Antibody Fv variants against a DUF739 family protein

The target was a DUF739 family protein with the sequence: MGYTYDKLRGRIIEKYGSQEKYADVLGISTNSLSKKMTGKTGFSQKDITIWADLLNIDKAEYGEYFFN

The starting antibody Fv, numbered sequentially along each chain, was: VH: EVQLVESGGGLVKPGGSLRLSCAASGFKRPNLVDHWVRQTPEKRLEWVATIGVGGEYTYFPDSVKGRFTISRDNAKNSLYLQMNSLRAEDTAVYYCARADVKNGEKYTAFIKVWGQGTTVTVSS VL: DIVMTQTPLSLSVTPGQPASISCKSSQRVKLLENKDRLNWYLQKPGQSPQLLIYYSSDRESGVPDRFSGSGSGTDFTLKISRVEAEDVGVYYCMQSSVSQRTFGGGTKVEIK

Predicted starting complex, target first:
Amino acid sequence: MGYTYDKLRGRIIEKYGSQEKYADVLGISTNSLSKKMTGKTGFSQKDITIWADLLNIDKAEYGEYFFN
Amino acid sequence: EVQLVESGGGLVKPGGSLRLSCAASGFKRPNLVDHWVRQTPEKRLEWVATIGVGGEYTYFPDSVKGRFTISRDNAKNSLYLQMNSLRAEDTAVYYCARADVKNGEKYTAFIKVWGQGTTVTVSS
Amino acid sequence: DIVMTQTPLSLSVTPGQPASISCKSSQRVKLLENKDRLNWYLQKPGQSPQLLIYYSSDRESGVPDRFSGSGSGTDFTLKISRVEAEDVGVYYCMQSSVSQRTFGGGTKVEIK
């Protein structure tokens, strides 16, 4: 059982235009990004902090983006 | 102003090890994408390592894969390159470099900000 | 691996005259949003490399507009419309991906 990341994906597209561009910004492969977005790899507290900053997600919104 | 300063270079025998350090200062975001790039005596530039945002993903060319390790201590704003099983071909000036991602709206040119370099000489 | 071939190996240019540097890749340079992942760097004497151009044609902040980049696919060009003394150094192209970054061999630009 994993989280759904539809809202997170939408914010990525809004801010960066594509998941490929966002992977580029993170300095990770598109395969690694895809594994996070499909739930095959998890988000650490560090990951959430970094992503929220890069995507301009307020702490009050973390539930909607990362824990849905 | 942003600055990267390398240290730890020196003379080492083939088969030896060195650990290079890179101190970052003046950056708004300490957890950026970082690289090591070396310049050979022939003035060729060669990429040797990348560490992604968050520090969990690392990438190396085949020439150093298995011998070199890249790591980062964000609390100290420091980047490291552990070099093992050194060969004469590893002789170079080693630069740390950073992809400075500002405000999340700019696409970084993966290797944008460079340090001043530290010299590694591998010789009998 | 992708091999980046720069020509010429060196240029000697009269001040105020144009200069042109070619960079050819052995394979198509990877695209991001229809932009080639191709950068140009200048290393002035005694200095570290500095970014001039990214995505083939985009100038980095603070780079004079006499520098322009062009090309796509496998063939890329850096032009300096009027070479100045401060433009002396070695120019490198670089193609990038997360798992593979390769530099051209460099082009030395001098004033004659």

All structures and binding effects described here were computed, and none was measured.

When heavy-chain N31I+V53L+T108K was put into the starting design, predicted affinity fell. Heavy-chain V53 in CDR-H2 had rested against target L26 and I50 and shared a backbone hydrogen bond with L26, while heavy-chain N31 and T108 had only grazed target I50 and D24, respectively. The candidate could not be placed reliably on the target, so the cause remained unclear. The starting design stayed as the parent sequence, the best so far and the basis for the next candidate.

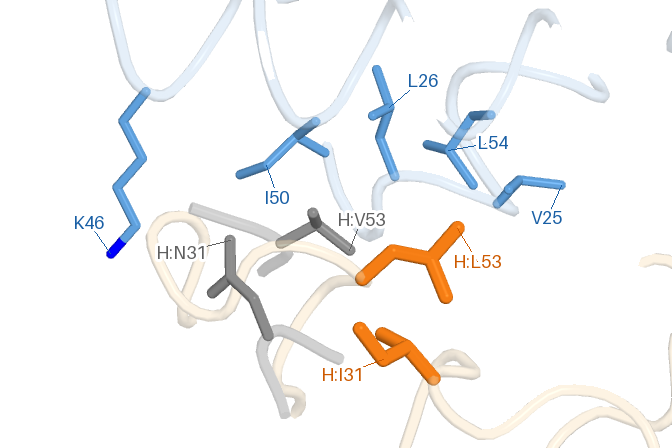
Heavy-chain V53L and N31I are shown near target L26, K46 and I50, with old side chains in gray, new ones in orange and target residues in blue. These views use one predicted model apiece and draw its polar contacts as dashes; the text goes by what most predictions agree on, which may be fewer bonds.

Swapping in heavy-chain G52I+Y107I left a weaker predicted binder. Heavy-chain G52 had lain just within reach of target L26 and G27, and heavy-chain Y107 in CDR-H3 had leaned on target Y16. No dependable complex emerged. A branched side chain may have crowded position 52, or the ring at 107 may have been missed.

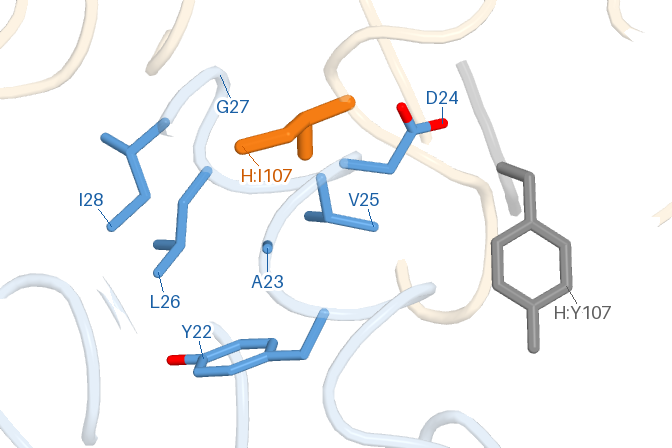
Heavy-chain Y107I is laid onto the parent pose near target D24, V25 and L26.

The predicted effect of heavy-chain G54V+F110L was weaker binding. The backbone of heavy-chain G54 had hydrogen-bonded to target K46, whereas heavy-chain F110 had no persistent target contact. Valine restricts a backbone far more than glycine and might have distorted CDR-H2, although the candidate's placement was too uncertain to show this.

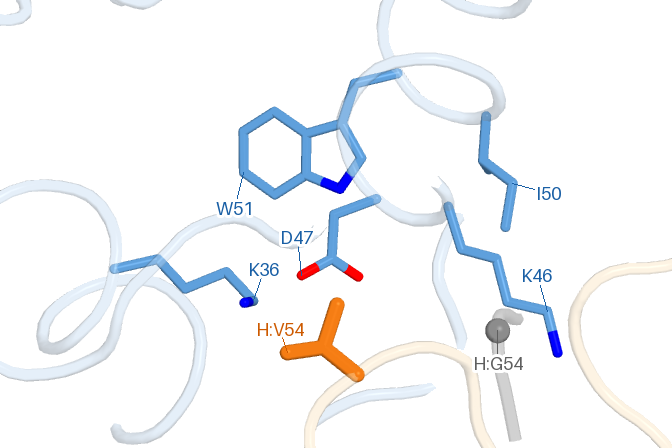
Heavy-chain G54V is superimposed on the parent pose beside target K46, D47 and I50.

When heavy-chain G52W+F110K was introduced, computed affinity dropped, and no trustworthy binding geometry was found. Tryptophan may have been too bulky where glycine had brushed target L26 and G27. Because heavy-chain F110 had not steadily engaged the target, any cost of the lysine may have arisen within the antibody itself.

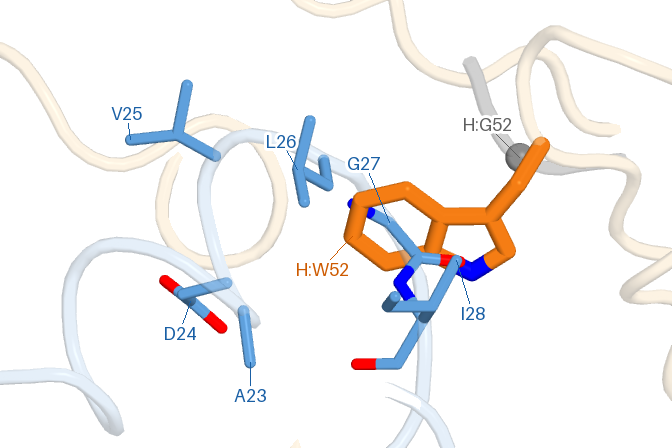
Heavy-chain G52W is overlaid on the parent pose near target L26, G27 and I28.

Swapping in heavy-chain G52R+E56P+F110Y weakened predicted binding. Heavy-chain E56 had sat near the like-charged target D47, so removing its charge could in principle have helped. However, proline constrains the backbone, and the long arginine entered the same loop beside target L26 and G27. Without a reliable structure, neither could be separated from the mutation at 110.

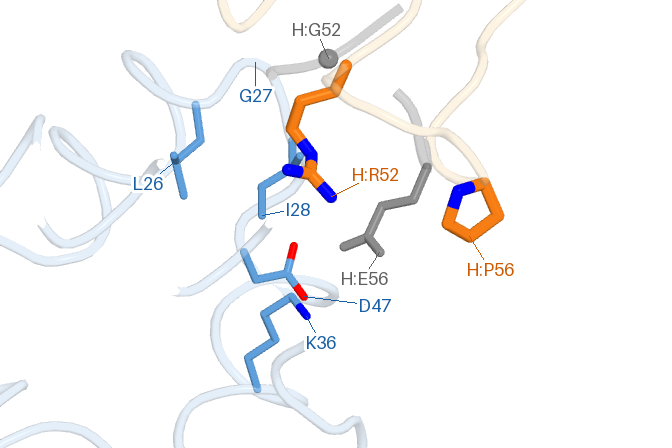
Heavy-chain G52R and E56P are placed on the parent pose with target L26, G27, K36 and D47.

The expected effect of heavy-chain V53W+G104W was weaker binding. Large indole rings replaced both the valine nestled against target L26 and I50 and a CDR-H3 glycine that had skimmed target Y16. Crowding was a plausible cause, but the modelled complex was too uncertain to confirm it.

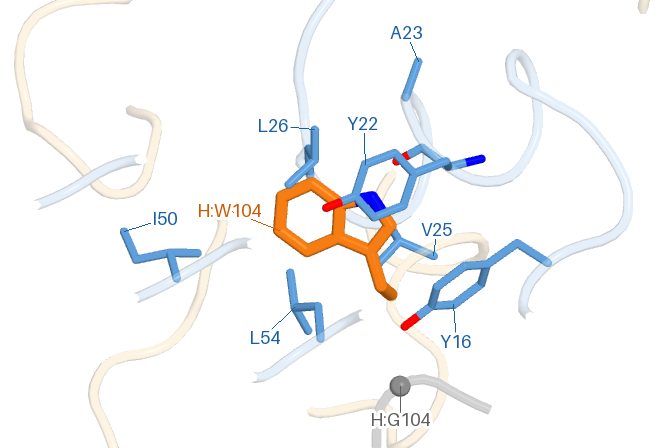
Heavy-chain G104W is laid onto the parent pose near target Y16, V25 and L54.

With heavy-chain R29T+G52P+Y59L in the binder, predicted affinity declined. Heavy-chain R29 had formed a salt bridge with target D53, and heavy-chain Y59 had lain against target I28 while hydrogen-bonding to the backbone of S29. Threonine lacks the charge and leucine the hydroxyl for those bonds, and proline may have strained CDR-H2. These remained inferences, since the candidate had no well-defined position on the target.

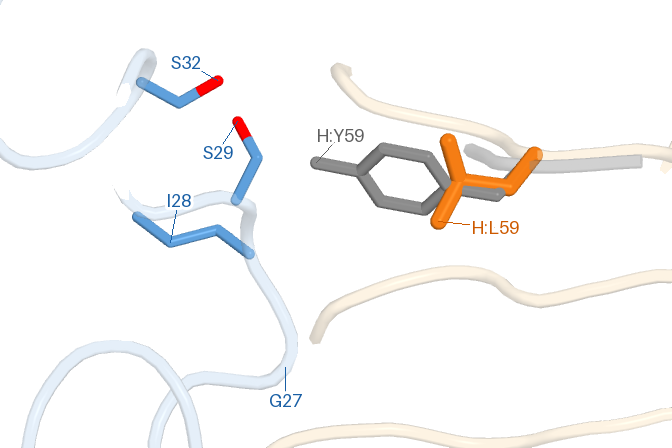
Heavy-chain Y59L is overlaid on the parent pose beside target G27, I28 and S29.

Swapping in heavy-chain Y107F+T108N with light-chain R37K gave a stronger predicted binder, which became the parent sequence. Where the tyrosine had leaned on target Y16, heavy-chain F107 lay against target V25 and hydrogen-bonded through its backbone to target K21. Heavy-chain L32 also gained contact with target L54. Heavy-chain N108 stayed at the fringe of target D24, and light-chain K37 preserved the salt bridge to that aspartate. The less polar ring may have suited the hydrophobic V25, but its contribution was not isolated.

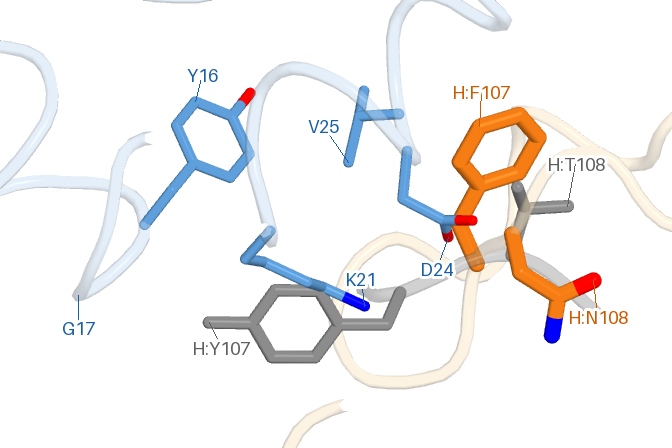
Heavy-chain Y107F and T108N are shown with target Y16, K21, D24 and V25.

The predicted effect of heavy-chain K106Q with light-chain K37R was that binding became neither much stronger nor much weaker, and the parent sequence was kept. Heavy-chain Q106 reached target V25, where lysine had made no lasting contact, but heavy-chain F107 lost its hold on that residue, suggesting an even exchange. Light-chain R37 still paired with target D24, so either positive side chain appeared to serve.

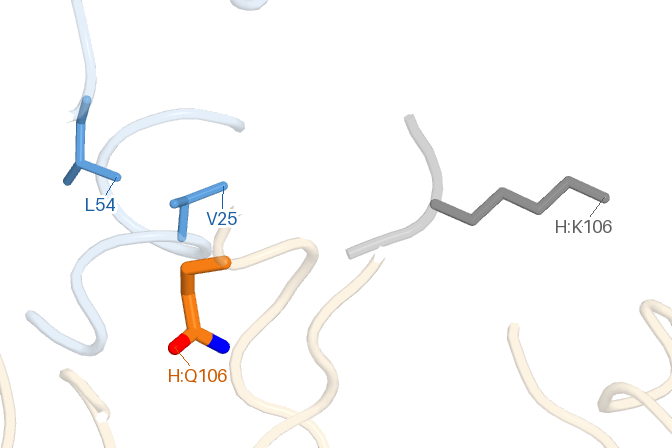
Heavy-chain K106Q is shown near target V25 and L54, with the parent laid onto the candidate's pose.

When heavy-chain Y57N and light-chain E33D were introduced, predicted affinity fell sharply. Heavy-chain Y57 had covered target I28 and S32, and light-chain E33 had lain along target K21. Both replacements were shorter and may have failed to reach their partners, although no credible complex was available to apportion the loss.

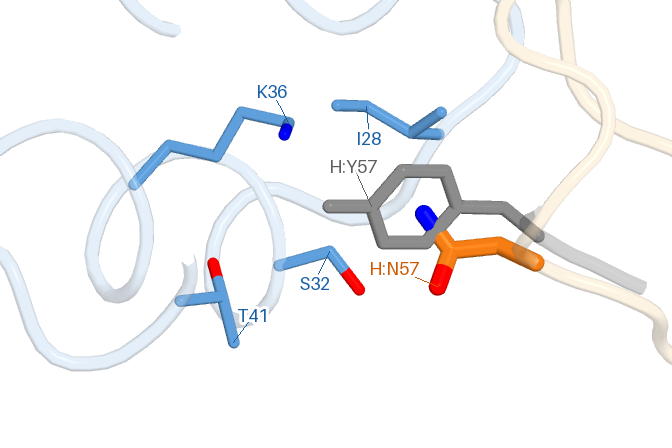
Heavy-chain Y57N is superimposed on the parent pose near target I28, S32 and K36.

Swapping in heavy-chain G54A+N108T left a predicted binder about as good as the parent sequence, which was retained. Heavy-chain G54 had only grazed target K46 and I50 in this parent, whereas the alanine made a backbone hydrogen bond to K46. Heavy-chain T108, like the asparagine, touched the target only lightly, and contact with target L54 passed from heavy-chain L32 to heavy-chain R29. A methyl group thus seemed tolerable at position 54.

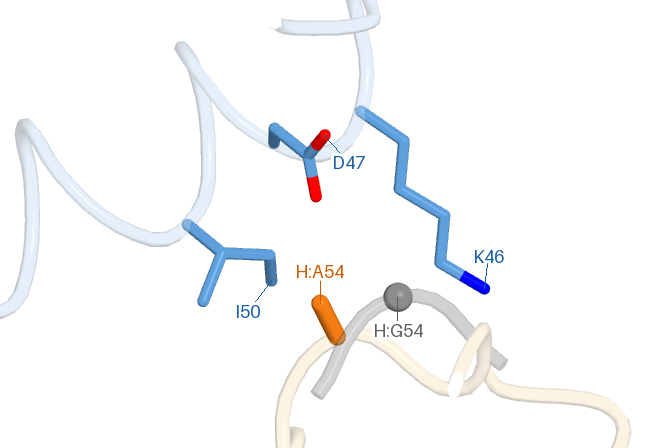
Heavy-chain G54A is shown beside target K46, D47 and I50.

The computed effect of heavy-chain K106L with light-chain L31K was stronger binding, and both mutations were carried forward. Unlike the lysine, which had no steady partner, heavy-chain L106 settled against target V25 and L54. It took over those contacts from heavy-chain F107 and L32, while heavy-chain V53 lost its packing against target I50. Light-chain position 31 remained at the edge of target E20. The match of leucine to a hydrophobic patch offered the more visible explanation, but attraction between the new lysine and E20 could also have contributed.

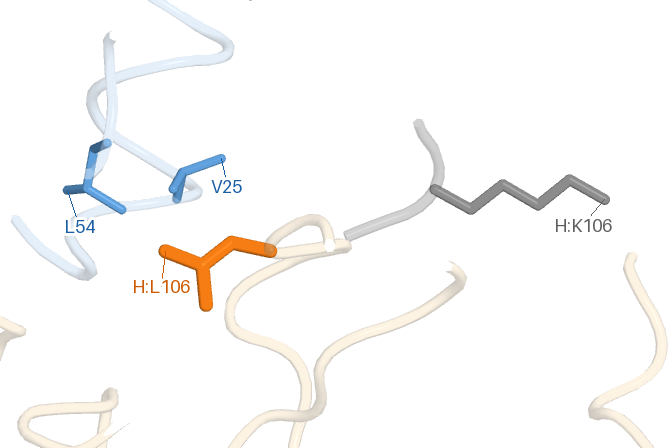
Heavy-chain K106L is shown with target V25 and L54, with the parent overlaid on the candidate's pose.

When heavy-chain N31Y+G52N was put into the binder, predicted affinity rose substantially, and this candidate became the parent sequence. Heavy-chain Y31 in CDR-H1 kept the asparagine's contact with target I50 and extended along the helix to D53. Heavy-chain N52 fitted against the target loop at G27 and I28, where glycine had made only glancing contact. Nearby, heavy-chain Y59 traded packing against target I28 for a hydrogen bond to the backbone of G27, heavy-chain V33 left target G27, and heavy-chain E56 lost a salt bridge with target K36.

The added packing apparently outweighed these losses. A compact, polar asparagine may have suited the target loop better than the isoleucine, tryptophan, arginine or proline tried earlier at heavy-chain position 52, although none was tested alone.

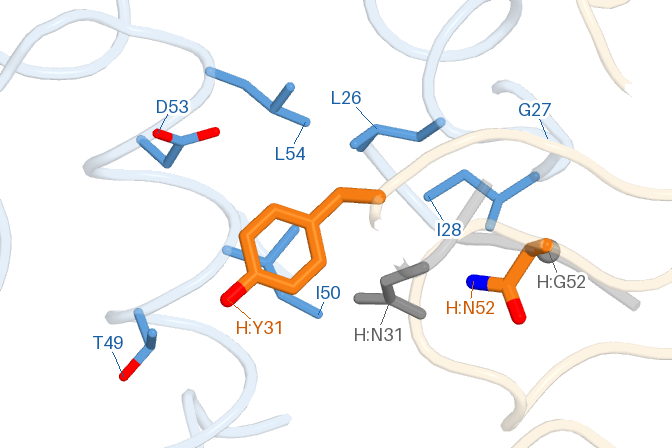
Heavy-chain N31Y and G52N are shown with target G27, I28, I50 and D53.

Swapping in heavy-chain F107Y with light-chain L32Y left a far weaker predicted binder. Heavy-chain Y107 lost the backbone hydrogen bond to target K21 and found no stable alternative. Light-chain Y32 still lay against target E20 and K21 and gained a hydrogen bond to the K21 backbone, but it lacked the leucine's contact with target D24. Heavy-chain L106 also withdrew from target L54, and light-chain E33 from target K21. Together, the larger side chains seemed to have unsettled the fit around this helix.

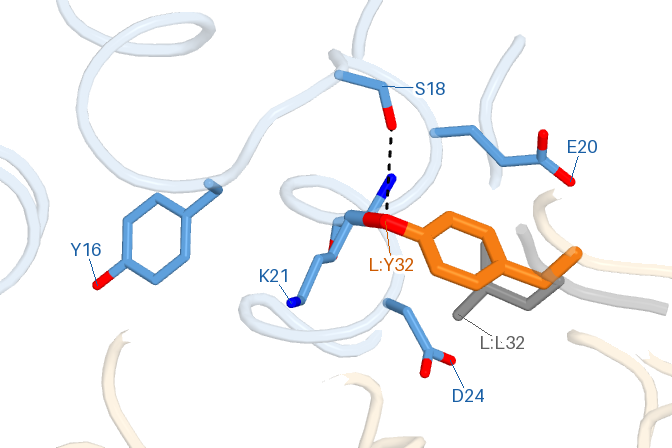
Light-chain L32Y is shown beside target E20, K21 and D24.

The predicted effect of light-chain E33R+K37P+Y55R was much weaker binding. Light-chain E33 had rested against target K21 and light-chain Y55 had just reached it, so arginines at these positions could have been repelled by that lysine. Proline also removed the charge with which light-chain K37 had paired with target D24. A charge mismatch was a reasonable inference, though the candidate could not be positioned with confidence.

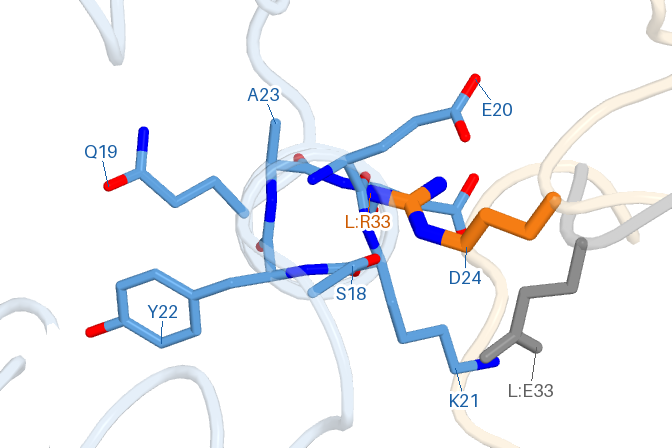
Light-chain E33R is laid onto the parent pose near target E20, K21 and D24.

When heavy-chain Y31M+E105H was introduced, computed affinity fell steeply. Heavy-chain M31 retained contact with target I50 but not D53, and heavy-chain H105, like the glutamate, stayed peripheral near target Y16. The backbone hydrogen bonds from heavy-chain F107 to target K21 and from heavy-chain A109 to target D24 also disappeared. The loss may therefore have reflected the missing ring, a shift in CDR-H3, or both.

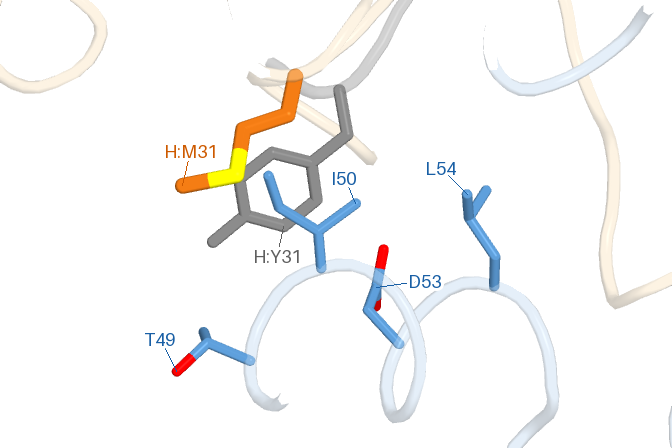
Heavy-chain Y31M is shown with target T49, I50, D53 and L54.

The best design overall was the candidate that added heavy-chain N31Y+G52N. In all, it carried heavy-chain N31Y+G52N+K106L+Y107F+T108N and light-chain L31K+R37K. It was predicted to bind far better than the starting design, and its interface was modelled with confidence.

Its sequence was: VH: EVQLVESGGGLVKPGGSLRLSCAASGFKRPYLVDHWVRQTPEKRLEWVATINVGGEYTYFPDSVKGRFTISRDNAKNSLYLQMNSLRAEDTAVYYCARADVKNGELFNAFIKVWGQGTTVTVSS VL: DIVMTQTPLSLSVTPGQPASISCKSSQRVKKLENKDKLNWYLQKPGQSPQLLIYYSSDRESGVPDRFSGSGSGTDFTLKISRVEAEDVGVYYCMQSSVSQRTFGGGTKVEIK

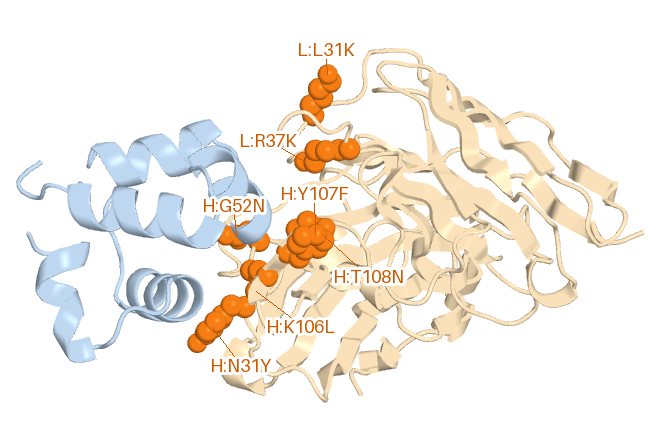
The whole final complex is shown with the target in pale blue, the binder in pale orange and the side chains that differ from the start as orange spheres.

Taken together, the predictions favored a binder that covered the target's exposed hydrophobic residues: an aromatic ring at heavy-chain 31 against target I50 and the neighbouring D53, leucine at heavy-chain 106 across target V25 and L54, and heavy-chain V53 on target L26. Along the target loop from G27 to S29, they favored a compact polar residue at heavy-chain 52, supported by heavy-chain Y57 and Y59 and light-chain V98. Positive side chains at heavy-chain 29 and light-chain 37 met target D53 and D24, respectively, with lysine or arginine serving at the light-chain site. The target helix bearing K21 and D24 was also held by light-chain L32 and E33 and by the backbones of heavy-chain F107 and A109.

The predictions disfavored candidates with bulky residues at heavy-chain 52 to 54, proline in CDR-H2, or loss of the tyrosines at heavy-chain 31, 57 and 59. They also disfavored paired tyrosines at heavy-chain 107 and light-chain 32, arginines facing target K21, and removal of the charges that met target D24 and D53. Because every candidate carried several mutations, these preferences were better supported as combinations than as rules for single positions.